The target is a sporulation protein from Bacillaceae.

Target sequence: MDVSLRYLLESLSNYIDDDEEANEVYVKLKRNSFKNEKDFSKSLSTREIEKMNQIIKNEIHYANEENDEKRSKELNEVYENLF

Starting antibody Fv, numbered sequentially along each chain: VH: EVQLQESGPGLVKPSQSLSLTCTVTGYSSTSVYSSNWLRQLPGNKLEWMGYISSSGVTIYNPSLKRRISITRDTSKNQFFLQLNSVTTEDTATYYCARGSKDTFSFGEYWGQGTSVTVSS VL: DIQMTQTTSSLSASLGDRVTISCRASQDVYGFLNWYQQKPDGTVKLLIYYATRLQSGVPSRFSGSGSGTDYSLTISNLDQDDIATYFCQQDYSSVWTFGGGTKLEIK

The two are predicted to dock like this:
């Protein structure tokens, strides 16, 4: 699994109990062998992409509130590589 | 240094398609950074039109979704705007812009802008 | 869409002054708020990203502040080169939107 996809999977795991769309994407990512980020991105609807973008930006916000610059940069790279 | 330059026709007739090219030079690759199109309508109204991401995902402003297409040619380090079925309301200055990996911004670098008039 | 409002469309000030340009979002943008400068010739430059962070190469007399729905750009020690229109822009949502701009003139 690609590094960016692993970071996304980890971020999604925090939302699977409370967000049905996040859980659906988490299950899709975990149950399927995507070759790369492009193949995964192509599997998503516009609504799923928008939900993933929102989750990543919320996680960036939380990382910045905690002054975790490394985490913030990693999360921004997930956003730019996937979306 | 990164440079973006818009090119294309300055005059388009109503109902035709508007096609623009953004050429990127310097430390910038359309396969690494997001590539954005924007326009400035009369009255200083800036509108983000859409982007193509480094992974090839496109997101368009819903106001334009049925008429807009953004594509790229990574071998030439270029990306393209096509806006179909134009009207005089599409008269604007069009900009291309590159996103950033470090600043959370789509518009770290902008082209100079190109004026497009839609008129009979 | 998140609406961005700059209620002051034009502002006149003197060289050396300190001015503040305001921007309000219709909902929380969580600091995902940028400021751009558009010179009279139409060229656009990023000044501030993520509400408070100064873009490389931008003079430190520019600063950003705010949180939630209320954000500001402050320009200290106004210079002739500051004649421009200033735009705020949010990139929190998937549809990025701009304020209407504030034109700064030096009298």
């Amino acid at each position: 699994m690609d590094v960016s996809l692993r970071y996304l999977l980890e971020s999604l795991s925090n939302y699977i109990d409370d967000d049905e769309e996040a859980n659906e994407v988490y299950v899709k990512l975990k149950r399927n062998s995507f070759k790369n980020e492009k193949d995964f991105s192509k599997s998503l609807s516009t609504r799923e992409i928008e939900k993933m973008n929102q989750i990543i930006k919320n996680e960036i916000h939380y990382a910045n509130e905690e002054n975790d610059e490394k985490r913030s940069k990693e999360l921004n790279e997930v956003y730019e590589n996937l979306f | 240094e990164v440079q973006l330059q818009e090119s294309g026709p300055g005059l388009v007739k109503p109902s035709q398609s508007l096609s623009l090219t953004c050429t990127v030079t310097g430390y910038s690759s359309t396969s690494v950074y997001s590539s954005n199109w924007l326009r400035q309508l009369p009255g200083n109204k800036l509108e983000w039109m859409g982007y193509i991401s480094s992974s090839g995902v496109t997101i368009y402003n819903p106001s334009l979704k049925r008429r807009i297409s953004i594509t790229r040619d990574t071998s030439k380090n270029q990306f393209f705007l096509q806006l179909n079925s134009v009207t005089t309301e599409d008269t604007a200055t069009y900009y291309c812009a590159r996103g950033s990996k470090d600043t959370f911004s789509f518009g770290e670098y902008w082209g100079q802008g190109t004026s497009v008039t839609v008129s009979s | 869409d998140i609406q961005m409002t700059q209620t002051t469309s034009s502002l006149s000030a003197s060289l050396g002054d300190r001015v503040t340009i305001s921007c309000r979002a219709s909902q929380d943008v969580y600091g995902f708020l940028n400021w751009y400068q558009q010179k009279p010739d139409g060229t656009v430059k990023l000044l501030i990203y993520y509400a408070t962070r100064l873009q490389s190469g931008v003079p430190s007399r520019f600063s950003g502040s705010g949180s939630g729905t209320d954000y500001s750009l402050t320009i200290s020690n106004l210079d002739q080169d500051d004649i421009a229109t200033y735009f705020c822009q949010q990139d929190y949502s998937s549809v990025w939107t701009f304020g209407g701009g504030t034109k700064l003139e030096i009298k």

All structures and binding outcomes here come from computer prediction rather than measurement.

The first round combines heavy Ser54Ala/Asp102Trp with light Tyr50Phe/Ser93Arg and ranks far worse than the starting design, which remains the reference. Light Tyr50 hydrogen-bonds to target Asn64 in the reference, and phenylalanine lacks the hydroxyl to do so. The other three original residues only graze the target. With no reliable placement for the variant, no single edit can be blamed.

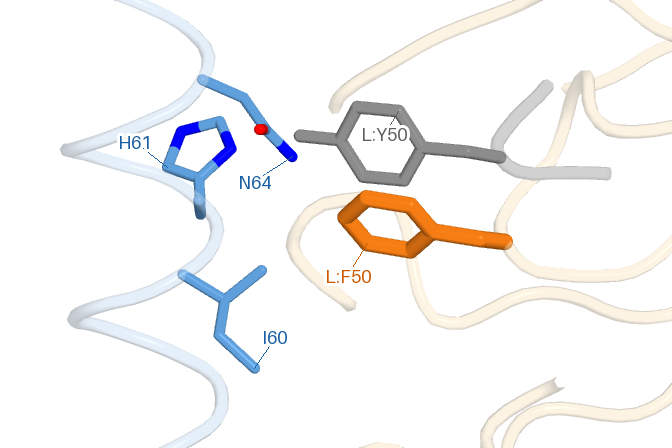
Light Tyr50Phe beside target Ile60, His61 and Asn64, with the old side chain gray, the new one orange and the target blue. In every panel, a dashed line is a polar contact in that particular model; the text goes by what most predictions agree on, which may be fewer bonds.

Heavy Ser34His/Val57Pro/Phe104Leu with light Tyr92Phe ranks worse and is dropped. The model cannot settle on a complex, so only the old contacts offer clues. Light Tyr92 hydrogen-bonds to target Gln54 and Asn58, presumably using the hydroxyl removed here. Heavy Val57 rests on target Ile49, and heavy Phe104 on target Ile60 and Asn76, so several contacts are disturbed at once.

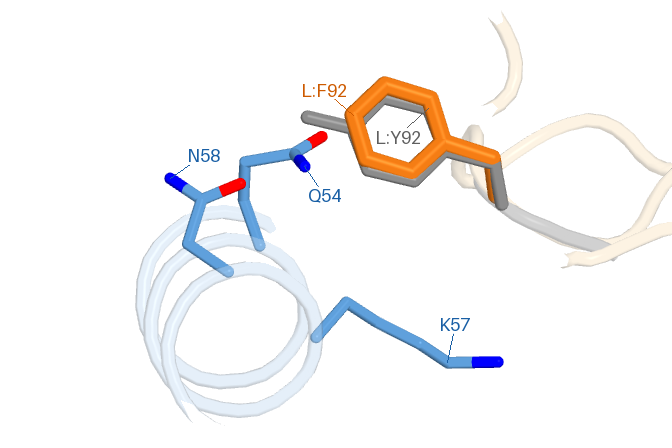
Light Tyr92Phe with target Gln54, Lys57 and Asn58.

Heavy Asp102Gly, alone, is more likely to bind by the model and becomes the reference. This CDR-H3 aspartate only brushes target Asn76, whereas the glycine makes a backbone hydrogen bond to target Glu80. Neighboring heavy Lys101 gives up its own backbone bond to target Asn76. Removing a negative charge plausibly lets the loop sit more comfortably beside the glutamate.

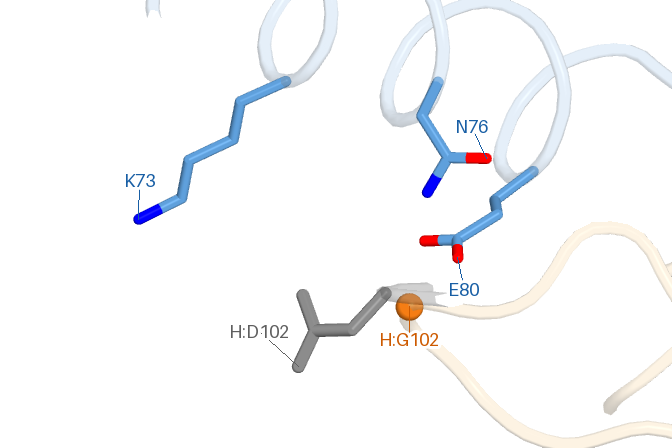
Heavy Asp102Gly with target Lys73, Asn76 and Glu80.

Next, heavy Ser55Gln/Gly102Ala with light Tyr30Thr/Phe32His ranks worse, leaving the reference in place. The light edits preserve contact with target His61, Lys57 and Ile60, and the histidine adds a bond to the Lys57 backbone. The heavy chain, however, loses the bonds from Ser55 to target Ser41 and the Leu82 backbone, and those from Gly102 and Ser54 to target Glu80. That loosening may explain the decline.

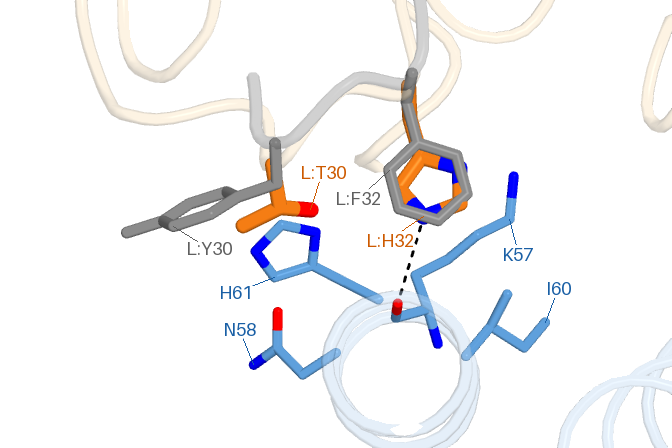
Light Tyr30Thr/Phe32His with target Lys57, Asn58, Ile60 and His61.

The pairing of heavy Ser54Lys and light Tyr30Leu ranks better, and both edits carry forward. In CDR-L1, leucine keeps the backbone bond to target His61 and packs against Asn58 as well as His61. The CDR-H2 lysine loses serine's bond to the target Glu80 backbone and finds no stable partner. The leucine's fit is the more visible gain, though the lysine's charge could also suit this acidic stretch of the target.

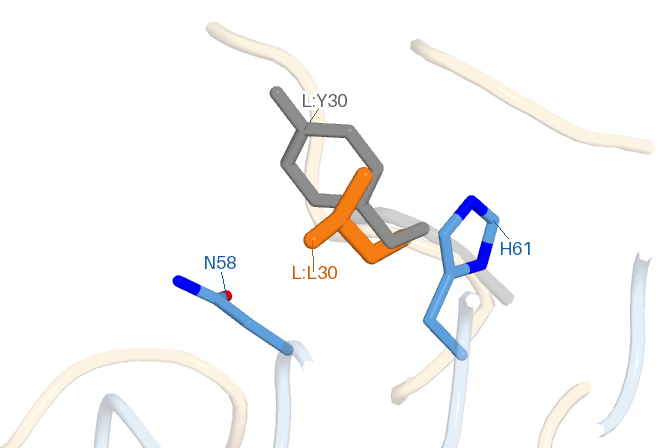
Light Tyr30Leu with target Asn58 and His61.

With heavy Phe104Tyr and light Phe32Asp, the design ranks far worse and is discarded. Both phenylalanines lie against target Ile60 in the reference, with light Phe32 also covering Lys57. Putting a charged aspartate against that greasy patch is a likely cost, but the variant has no dependable modelled structure and the edits cannot be separated.

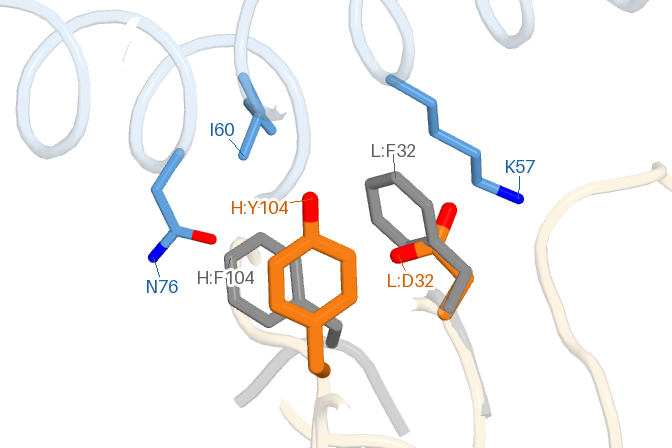
Heavy Phe104Tyr and light Phe32Asp, laid onto the earlier design's pose, with target Lys57, Ile60 and Asn76.

Light Tyr50Gly is less likely to bind, by the model, so the tyrosine stays. This CDR-L2 side chain both packs against target Asn64 and hydrogen-bonds to it, and glycine retains neither interaction. As a lone edit, it shows that the position matters to the prediction, without distinguishing the ring's contribution from the hydroxyl's.

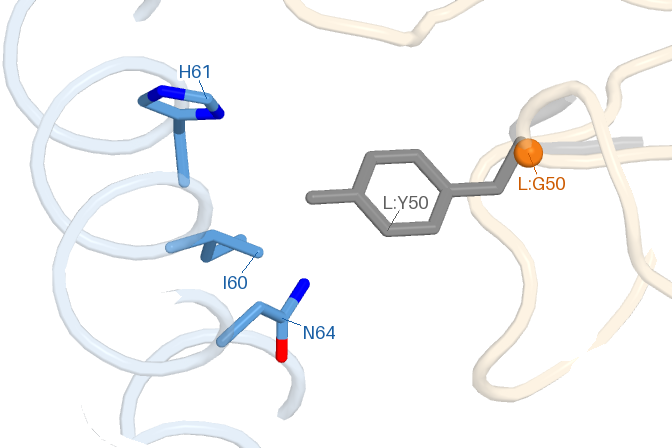
Light Tyr50Gly with target Ile60, His61 and Asn64.

Heavy Tyr33His/Val57Leu/Gly102Gln with light Trp96Gln ranks about level with the reference and is not kept. Heavy Leu57 reaches target Phe83 in addition to Ile49, while heavy Gln102 loses the backbone bond to target Glu80. The other two positions make little contact before or after. Gains and losses may cancel, and the Glu80 bond appears dispensable.

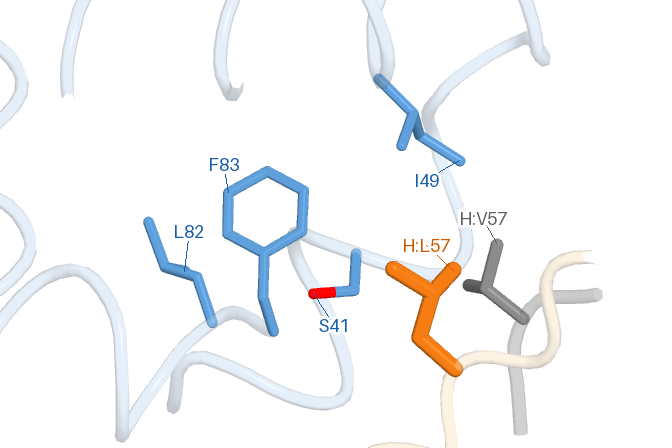
Heavy Val57Leu with target Ser41, Ile49, Leu82 and Phe83.

The following round, heavy Ser53Asn/Ser55Phe/Lys101Leu with light Phe32Trp, ranks better and supplies the new reference. In CDR-H2, heavy Ser55 packs only against target Lys38, but phenylalanine spreads across Lys38, Ser41, Lys42, Asn81 and Leu82. Heavy Leu101 sits more firmly on target Glu80 than the lysine does, and heavy Asn53 maintains contact with target Phe83.

Light Trp32 still covers target Lys57 and Ile60 and adds a bond to the Lys57 backbone, as its ring NH allows. Broader packing, including rings against the hydrocarbon stems of lysines, probably helps, though the credit belongs to the set.

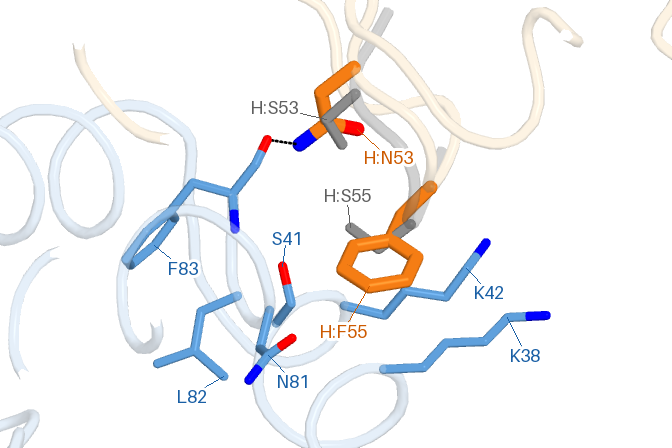
Heavy Ser53Asn/Ser55Phe with target Lys38, Ser41, Lys42, Asn81, Leu82 and Phe83.

Heavy Ser34Asn/Val57Ile/Glu108Ala with light Val95Pro is more likely to bind, by the model, and all four edits are retained. In CDR-H1, heavy Asn34 bonds to the backbone of the target's terminal Phe83, where the shorter serine has no lasting contact. Heavy Ile57 shifts from target Ile49 to Ser41 and Lys42, and heavy Lys54 gains a bond to the target Asn81 backbone. These gains may outweigh light Tyr92's lost bonds to target Gln54. Heavy Ala108 and light Pro95 make no persistent contact, so any effect of theirs is presumably indirect.

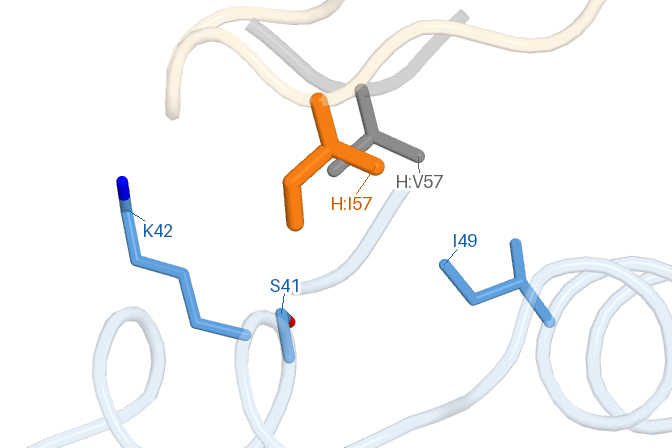
Heavy Val57Ile with target Ser41, Lys42 and Ile49.

Combining heavy Tyr51Trp/Ile59Glu/Phe104Ile with light Leu30Tyr ranks far worse, and the reference stands. No trustworthy complex emerges. Heavy Ile59 lies on target Thr46, Ile49 and Glu50 in the reference, so glutamate would put a charge on a hydrophobic contact and beside another acid. That is a reasonable suspect, although the round also alters packing on target Asn76 and Tyr79 and around His61.

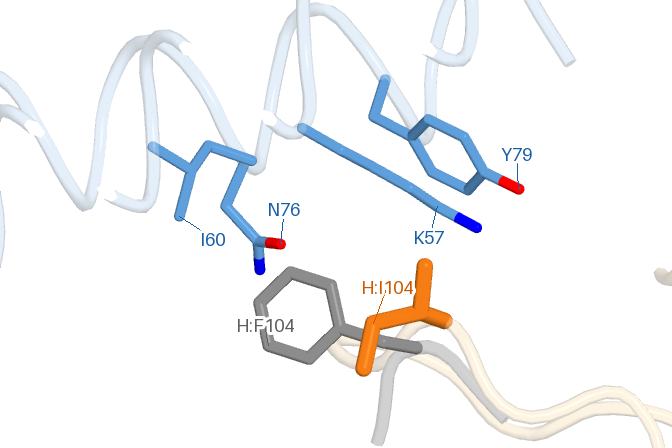
Heavy Phe104Ile with target Lys57, Ile60, Asn76 and Tyr79.

Heavy Val32Gly/Asn34Thr/Phe55Tyr with light Ser94Thr leaves the ranking essentially unchanged and is set aside. Heavy Tyr55 preserves the ring's packing and adds a bond to the target Asn81 backbone, while heavy Thr34 loses the bond to target Phe83. Light Thr94 bonds to target Glu50 as serine does, and heavy Gly32 only skims target Glu80. One hydrogen bond seems to be traded for another.

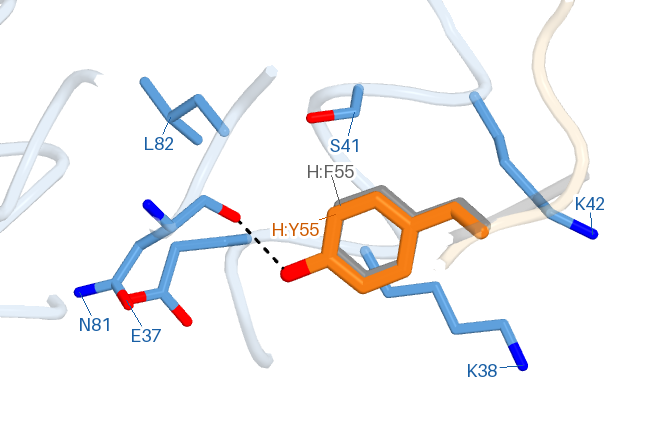
Heavy Phe55Tyr with target Glu37, Lys38, Ser41, Lys42, Asn81 and Leu82.

Heavy Ser29Ile/Phe104Asp with light Ser94Thr/Trp96Phe ranks better and takes over as the reference. The edited residues' contacts do not explain why. Heavy Asp104 abandons the packing on target Asn76 and Tyr79, light Thr94 keeps the bond to target Glu50, and the other two contribute little contact.

Elsewhere, heavy Leu101 now packs on target Tyr79, heavy Val32 meets target Glu80, and heavy Asn53 bonds to the target Phe83 backbone, while heavy Gly102 loses its Glu80 bond. The heavy loops may be settling into a better arrangement.

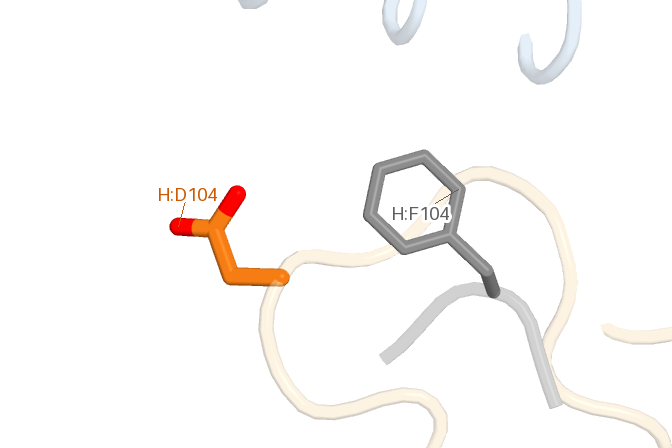
Heavy Phe104Asp, with the old binder laid onto the new pose and no target residue near enough to draw.

Light Leu30Val makes no clear difference to the ranking, and leucine is kept. The shorter valine loses target Asn58 and Tyr62 but retains the packing and backbone bond at His61, to which light Tyr50 now also bonds. The His61 contact, shared by tyrosine, threonine, leucine and valine here, looks like this position's main job.

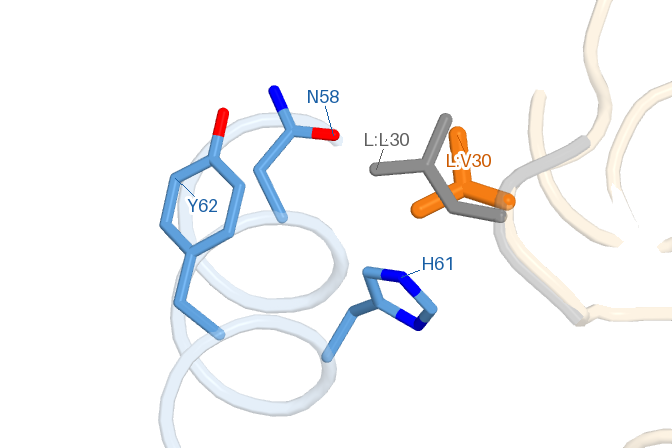
Light Leu30Val with target Asn58, His61 and Tyr62.

Heavy Val32Asn/Phe55Tyr/Phe106Gln with light Trp32Gln ranks worse and is not adopted. Light Gln32 still touches target Lys57 but loses both the bond to its backbone and the packing on Ile60. Heavy Tyr55 exchanges contact with target Leu82 for a bond to the Asn81 backbone, and heavy Asn32 stays on target Glu80. The missing tryptophan is the likeliest cost, though heavy Phe106, away from the target, could be supporting its loop.

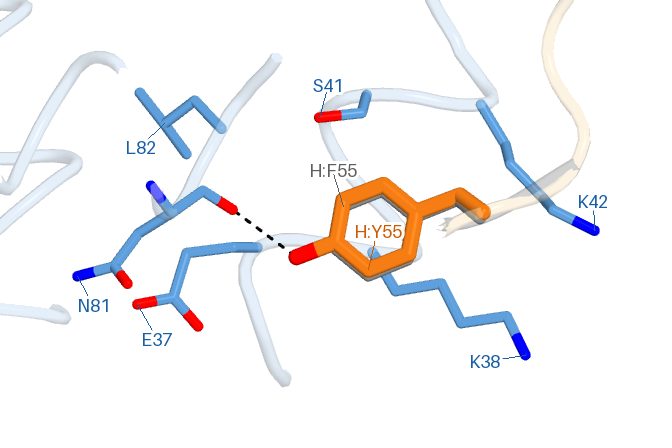
Heavy Phe55Tyr with target Glu37, Lys38, Ser41, Lys42, Asn81 and Leu82.

The best design is the reference established by heavy Ser29Ile/Phe104Asp and light Ser94Thr/Trp96Phe. It ranks far better than the start, and its interface is predicted with confidence.

Final sequence: VH: EVQLQESGPGLVKPSQSLSLTCTVTGYSITSVYNSNWLRQLPGNKLEWMGYINKFGITIYNPSLKRRISITRDTSKNQFFLQLNSVTTEDTATYYCARGSLGTDSFGAYWGQGTSVTVSS VL: DIQMTQTTSSLSASLGDRVTISCRASQDVLGWLNWYQQKPDGTVKLLIYYATRLQSGVPSRFSGSGSGTDYSLTISNLDQDDIATYFCQQDYSTPFTFGGGTKLEIK

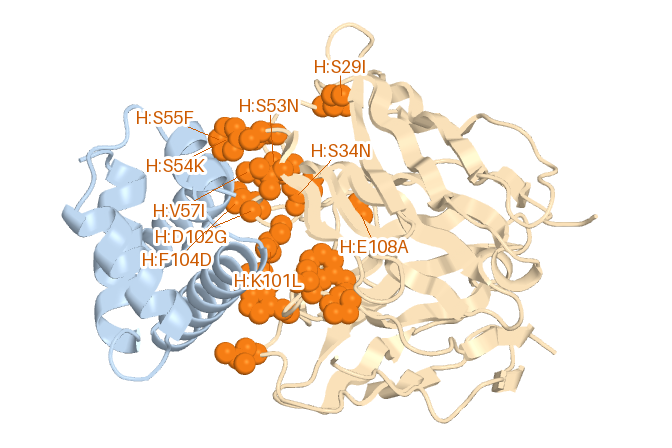
The final complex, with the target pale blue, the binder pale orange and side chains that differ from the start as orange spheres.

The predictions favor a binder that holds two areas of this largely helical site. Along target Glu50 to Asn64, they favor a large aromatic at light 32 over Lys57 and Ile60, and an aliphatic residue at light 30 against His61. Light Tyr50 and Tyr92 combine packing with hydrogen bonds to target Asn64 and Asn58, and a small hydroxyl side chain at light 94 meets target Glu50.

On the heavy side, they favor an aromatic at 55 across target Glu37, Lys38, Ser41 and Leu82, aliphatic residues at 57 and 59 around target Ile49, and leucine at 101 on target Tyr79. Polar heavy Asn34, Asn53 and Lys54 supply hydrogen bonds along the target's last few residues, mostly to backbone. Heavy 104 need not touch the target at all.

Single edits argue against aspartate at heavy 102 and against removing the side chain at light 50. Combined edits suggest, less firmly, avoiding small or polar replacements for the ring at light 32, an acid at heavy 59, and loss of the hydroxyls on light Tyr50 and Tyr92.